# Reading a minibinder's interface with a cupin domain protein

The target is a cupin type-2 domain-containing protein from Synechococcales: MISKLIGATTVSLLFLFPGPALASPDPIIEELVSVNKTLGGRTVVYPKGTPEMRVYRVTLDPGAKIPLHTHPSPVVVYLQQGTLTNIRVVDGVEVFDTIEANSGFLEGSPQEPHYIINNGTKPAISIVTFASVEGMPNMIKVD

The starting design is a 63-residue minibinder: GEVVAALFINKEAGTVTVIVSYEDEKGEKTVLEEIKAPYEKVEDPEYLADDTGQYVKDYVARQ

A model of the two together, with the target as the first chain:
Amino acid sequence: MISKLIGATTVSLLFLFPGPALASPDPIIEELVSVNKTLGGRTVVYPKGTPEMRVYRVTLDPGAKIPLHTHPSPVVVYLQQGTLTNIRVVDGVEVFDTIEANSGFLEGSPQEPHYIINNGTKPAISIVTFASVEGMPNMIKVD
Amino acid sequence: GEVVAALFINKEAGTVTVIVSYEDEKGEKTVLEEIKAPYEKVEDPEYLADDTGQYVKDYVARQ
């Protein structure tokens, strides 16, 4: 009986064990983009060379644009905030693809010149990933 | 002038809009027709631009 009282200091320390289980210990995994076709329905090809993956955060304020261009490598875009408009011309038809926040798309066909413009009222913030190679430019301007 | 089309696609909002216009020699456009459809009703989304172009050709033939 008295030997249990001598252990009371240890018991006080043991009352710090185990607290209630914390919220889920497992990771929360959300797929943001999974695409294998460009907005124009084309497949992409990984370039040959020494691989170099590049990731950018790109901010387009309202009215800002990226001029007519192509990509020599696959590009995945995830739009975090705002809206974007992608503009292509296909057989005389102007195609305006509206990209909403929390969505993504694939580009990276040399046959698909396009503009990107923020026609919205808020900044458009994108995470842009290039599946590139050393020395390859991210985009090629088209005049 | 000529009859032209613009195709507006918003997959997230689920909308597709075709605007058929007359473009004069100065580049000014007058809307002739606006066609709206839900994106999920499109059978062959990869061919939307080609289908729109054919619609314009058929539109012209009816005039």

The site centres on two target strands and the turn that joins them at D91 and G92. The binder's first strand pairs with one of them: binder A5, L7 and I9 make backbone hydrogen bonds along target E94, F96 and T98. Alongside, the binder's first helix rests against target V90 and V93.

All structures here are predicted, and every verdict on binding is calculated from them rather than measured. Each candidate is made from the running best, initially the starting design, and compared with it. Mutations always refer to the binder.

## The helix and the loop after the first strand

Binder G53, in the helix, only grazes target V93. What happens when G53F gives it an aromatic side chain?

Result: The modelled interaction gets much weaker. The candidate cannot be placed reliably on the target, so there are no new contacts to explain why. Phenylalanine seems a poor fit in the starting design, which remains the running best.

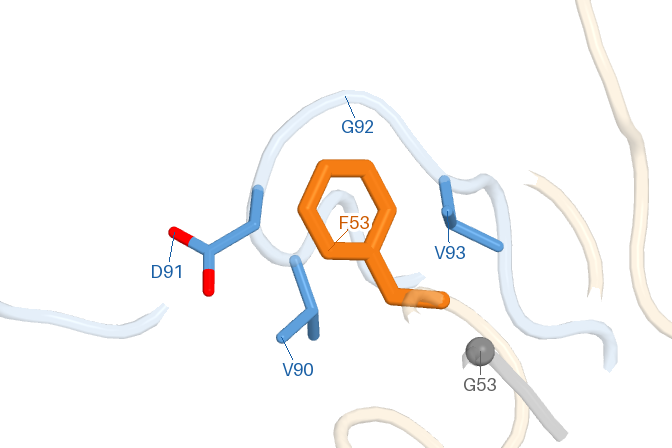
G53F is shown near target V90, D91, G92 and V93, with the old side chain in gray, the new one in orange and target residues in blue. The close-ups each come from a single predicted structure, whose polar contacts are dashed; the description keeps to bonds found in a majority of the models.

Binder E12 lies in a loop against target E100, while Y47, in the helix, has no lasting contact with the target. How does E12S+Y47K fare?

Result: The pair is predicted to be advantageous, and both mutations enter the running best. S12 still rests on target E100, and K47 finds no consistent partner. Removing a negative charge beside a target glutamate plausibly eases repulsion, but neither mutation is tested alone, so the credit cannot be assigned.

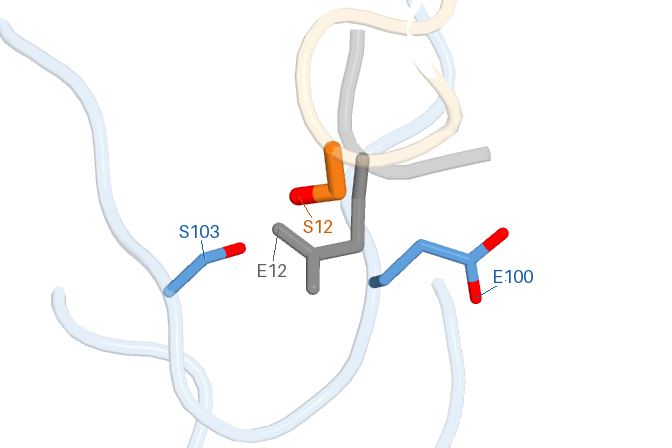
E12S is shown beside target E100 and S103.

In the same loop, binder K11 makes no regular contact with the target. Does K11T make a difference?

Result: This candidate is expected to be a weaker binder, so lysine stays. T11 does not engage the target either, and the contacts leave the loss unexplained.

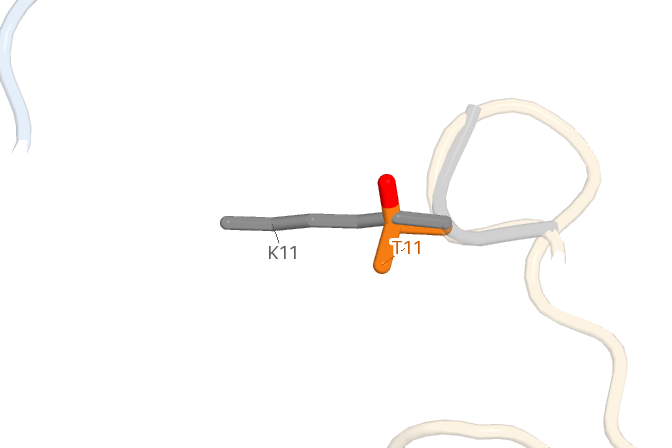
K11T is shown with no target residue near enough to draw.

Back in the helix, binder P45 brushes target L39, and A49 sits against target V90. What does P45Q+A49V do?

Result: The calculation strongly disfavors it. Q45 forms hydrogen bonds with target R88 and the backbone of target L39, while V49 still meets target V90, so added bonds are no guarantee of improvement. Valine's branched side chain may suit the helix less well than alanine, or proline may help set the local shape.

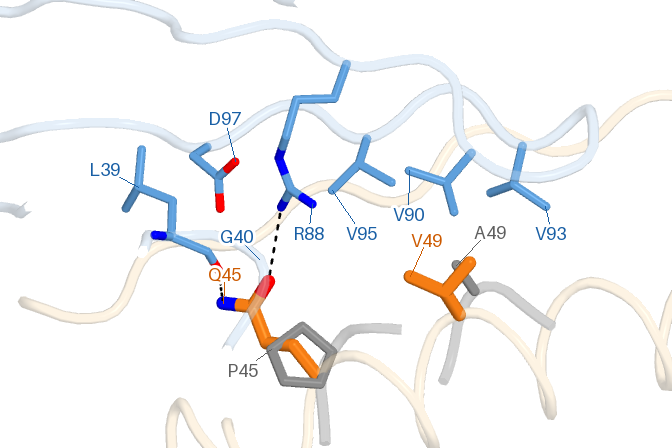
P45Q+A49V is shown with target residues including L39, R88, V90 and V93.

Binder T52 leans on target V93, which G53 only just reaches. How does T52I+G53K compare with the running best?

Result: The modelled interaction gets weaker, and the pair is dropped. I52 keeps the contact with target V93, and K53 lies against target D91. Lysine beside aspartate looks attractive, but no salt bridge appears, and the contacts do not reveal which mutation is costly.

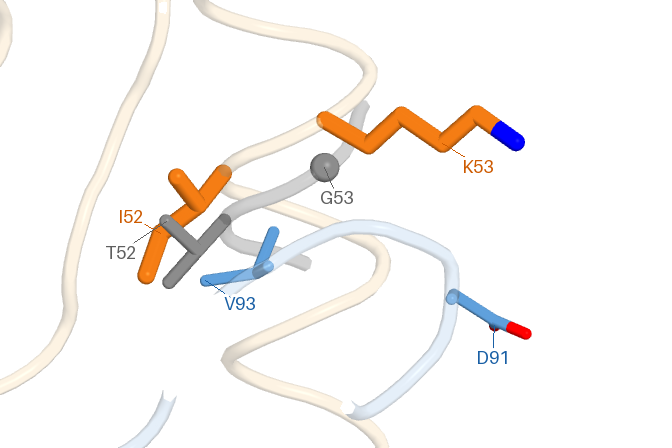
T52I+G53K is shown next to target D91 and V93.

## The paired strand and the helix beside it

Binder L7 makes backbone hydrogen bonds with target E94 and F96 and nestles against target V95, while A49 meets target V90. What follows from L7F+A49G, which enlarges one side chain and removes the other?

Result: The combination is predicted to be severely damaging, and no dependable bound arrangement emerges. A rigid ring might crowd the strand pairing, and glycine might loosen the helix, but the two effects cannot be separated here.

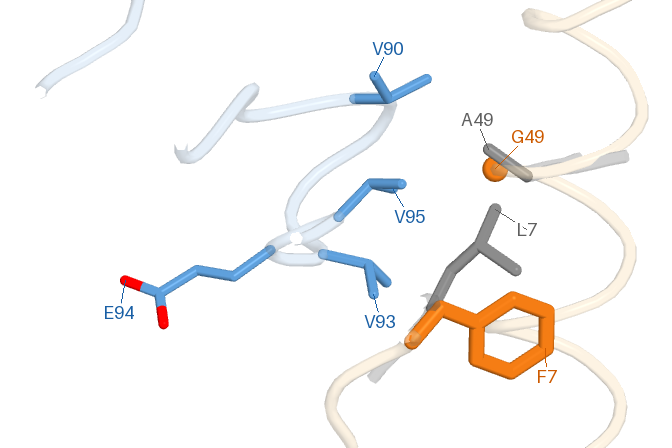
L7F+A49G is shown with target V90, V93, E94 and V95.

Binder A6 rests on target F96, and G53 skims target V93. How does the complex respond to A6V+G53Y?

Result: A much weaker binder is expected, and the running best is unchanged. The candidate's position on the target is too uncertain for contacts to be read. With strand and helix altered together, neither mutation can be blamed individually.

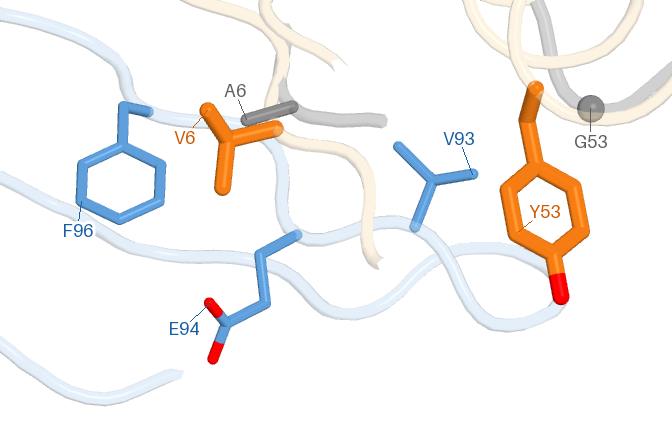
A6V+G53Y is shown with target V93, E94 and F96.

In the running best, binder E46 forms a salt bridge with target R88 and lies against target V90. What happens when E46M trades its charge for a flexible hydrophobic chain?

Result: The modelled interaction becomes far weaker. M46 touches target V90 and V93, but the salt bridge is gone. Binder A49 and T52 also lose their contacts with those valines, and D50 is no longer near target D91. This suggests that the charge pair helps hold the whole helix in position.

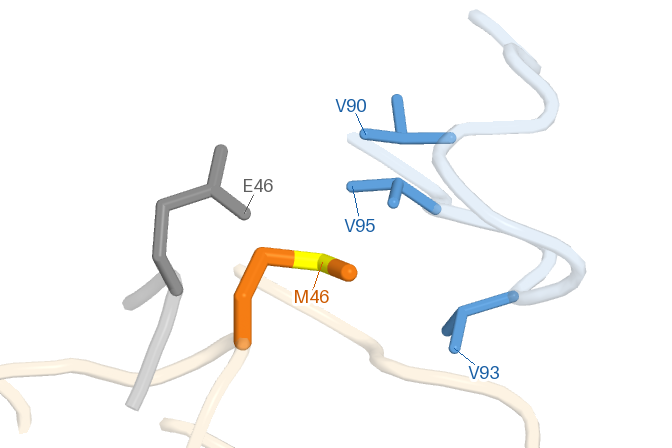
E46M is shown near target V90, V93 and V95, with the old binder laid onto the new pose.

Binder L7 and I9 together bond to the backbone of target E94, F96 and T98, and L7 also covers target V95. What is the effect of L7F+I9K?

Result: It is heavily disfavored by the calculation, which finds no trustworthy placement. Both candidates carrying L7F behave this way, casting suspicion on that mutation without isolating it. Lysine could also be costly where the strand had a hydrophobic isoleucine.

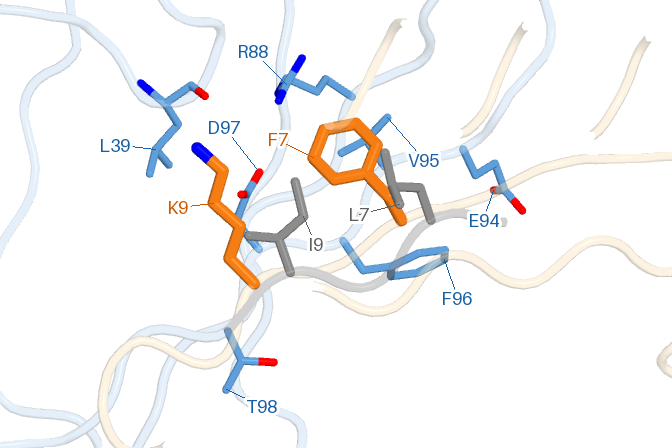
L7F+I9K is shown with target L39, R88 and E94 through T98, with the variant laid onto the earlier design's pose.

Binder F8 lies against target F96, and I9 pairs with the backbone of target F96 and T98. Where does F8Y+I9H lead?

Result: This pair is predicted to be very damaging, leaving no reliable complex to inspect. Both mutations add polarity to a hydrophobic stretch. Backbone hydrogen bonds do not involve side chains directly, but they probably depend on side-chain packing to keep the strand aligned.

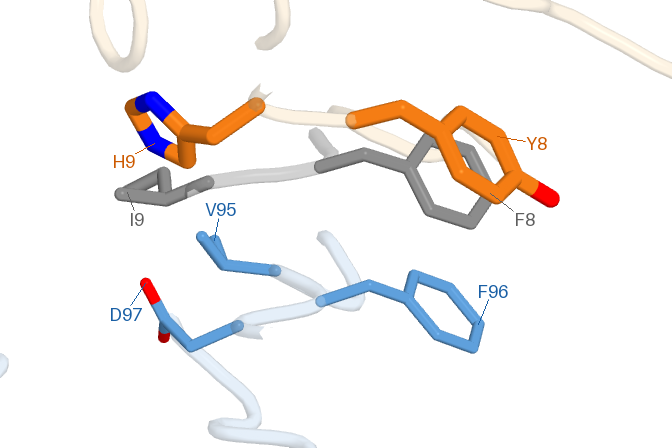
F8Y+I9H is shown beside target V95, F96 and D97.

## Around the target's turn

Binder D50 sits in the helix close to target D91, another acidic residue. What does D50V change?

Result: The modelled interaction gets stronger, and D50V joins E12S+Y47K in the running best. V50 makes only glancing contact with target V90 and D91. With so little new packing, the likelier explanation is relief of the repulsion between two negative charges.

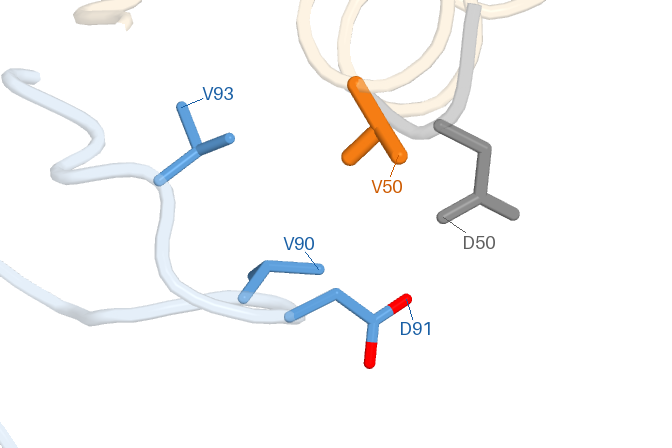
D50V is shown near target V90, D91 and V93, with the old binder laid onto the new pose.

In this running best, binder A5 rests against target V93. How does the longer hydrophobic side chain of A5L fare?

Result: The calculation disfavors it, and alanine is kept. L5 still meets target V93 and makes a backbone hydrogen bond with target E94, as alanine does in the starting design. Binder A49 also settles against target V93. These contacts do not account for the loss, though the position may simply suit a small residue.

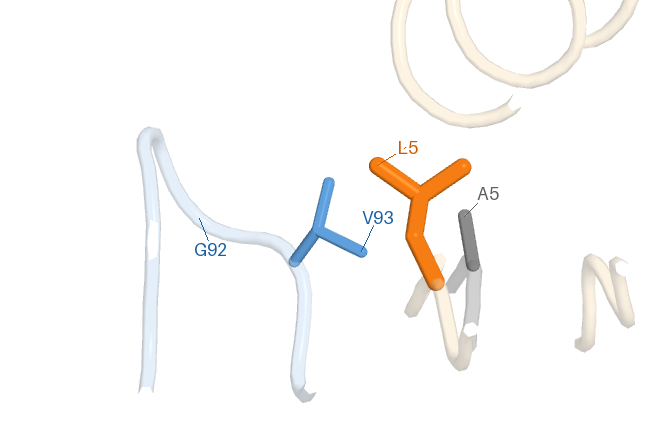
A5L is shown next to target G92 and V93.

Binder A5 and A6 touch target V93 and F96, respectively. What happens when A5W+A6Y makes both aromatic?

Result: The candidate is expected to be a far weaker binder, with no convincing fit to the target. Two bulky rings may keep the strands from approaching each other. That reading agrees with the other enlargements tried at these positions, although A6 has not been changed alone.

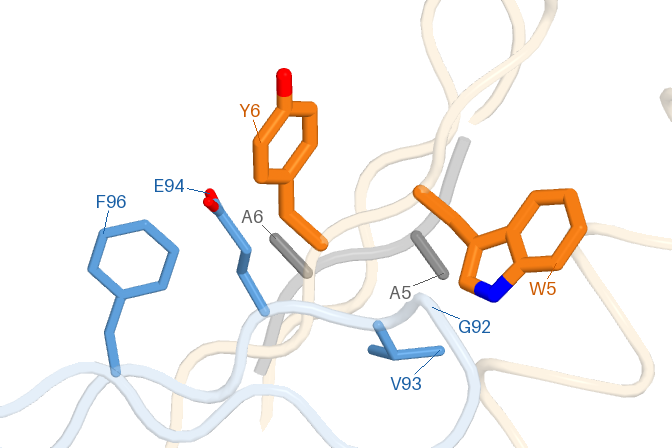
A5W+A6Y is shown with target G92, V93, E94 and F96.

Binder A49 now makes only faint contact with target V93. What does a long, positively charged side chain do in A49R?

Result: The mutation is predicted to be highly damaging. R49 forms a salt bridge with target D91, bonds to the backbone of target V90, and touches target V90, V93 and V95. Binder I9 also reaches target V95. Elsewhere, however, A5 leaves target V93, N10 loses its hydrogen bond to target E100, and E46 loses its salt bridge to target R88. Accommodating arginine appears to shift the binder at the expense of its existing anchors.

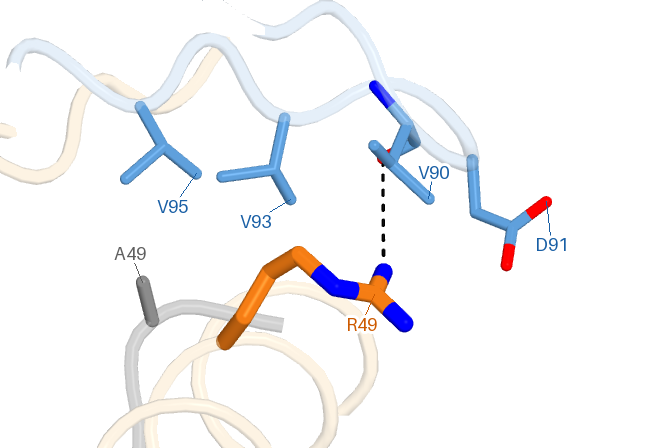
A49R is shown among target V90, D91, V93 and V95, with the old binder laid onto the new pose.

## The surface from target R88 to F96

Binder L7 pairs with target E94 and F96 and touches target V95, while E46 bridges to target R88 and leans on target V90. How does L7M+E46Y turn out?

Result: The modelled interaction weakens sharply. M7 preserves leucine's contacts, and I9 gains one with target V95. Y46 lies against target L39, G40 and R88 and bonds to the backbone of that leucine, but it cannot supply the salt bridge. As with E46M, the lost charge pair is a plausible cause, though L7M may contribute.

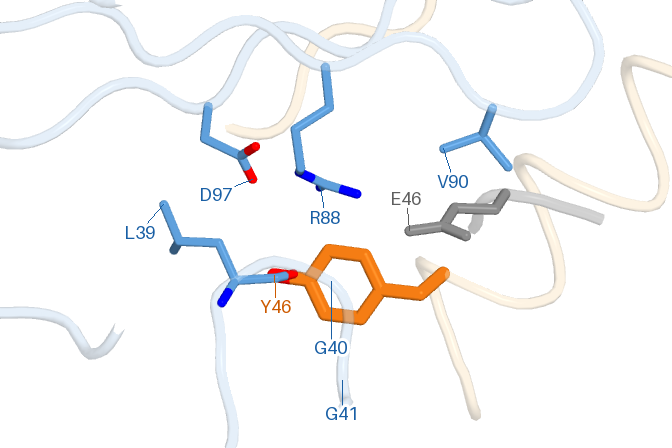
E46Y is shown with target residues including L39, G40, R88 and V90.

Binder G53 has no persistent target contact in the running best. What does G53Y do on its own here?

Result: It is favored by the calculation, and the candidate becomes the running best. Y53 lies over target G92 and V93, and V50 settles against target D91, while E46 gives up its contact with target V90 but keeps its salt bridge. The ring probably helps by covering the turn, where glycine leaves the backbone accessible.

The benefit seems to depend on context, since G53F and A6V+G53Y are strongly disfavored in designs that still carry D50. D50V may let the helix sit so that a ring fits, but tyrosine's hydroxyl group or a cost from A6V could also contribute to the contrast.

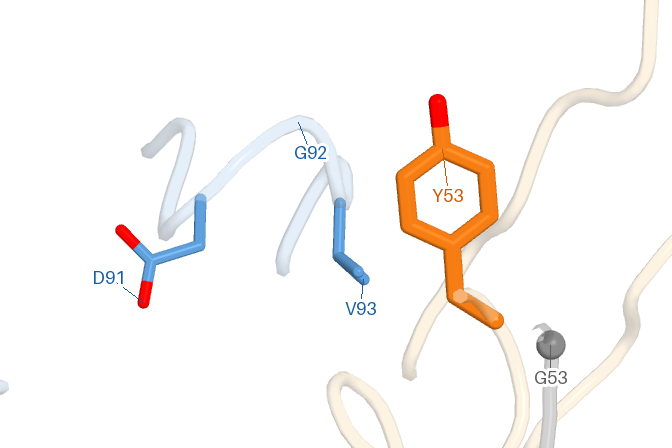
G53Y is shown beside target D91, G92 and V93.

## The whole interface

The best design in the series carries E12S+Y47K+D50V+G53Y. Its complex is predicted with confidence, and it is expected to be a much stronger binder than the starting design.

Its sequence is: GEVVAALFINKSAGTVTVIVSYEDEKGEKTVLEEIKAPYEKVEDPEKLAVDTYQYVKDYVARQ

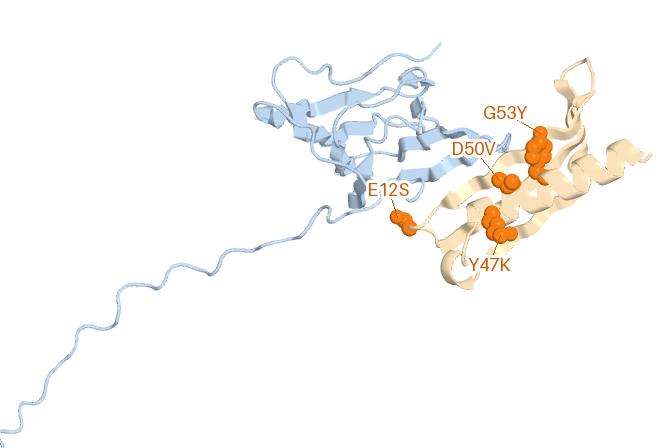
The whole final complex is shown with the target in pale blue, the binder in pale orange and the side chains that differ from the start as orange spheres.

The predictions favor a binder strand whose positions 5, 7 and 9 pair with the backbone of target E94, F96 and T98. They prefer small alanines at 5 and 6, against target V93 and F96, followed by hydrophobic L7, F8 and I9. Beyond these, binder N10 touches target T98 and bonds to target E100, and lysine is preferred to threonine at 11. Neutral S12 is favored together with K47.

On the helix, the predictions favor glutamate at 46 opposite target R88, alanine at 49, and uncharged valine at 50 beside target D91. With those in place, they favor tyrosine at 53 over target G92 and V93. They argue against adding bulk or polarity to the paired strand, placing a negative charge next to target D91, and gaining new contacts at the cost of the salt bridge to target R88.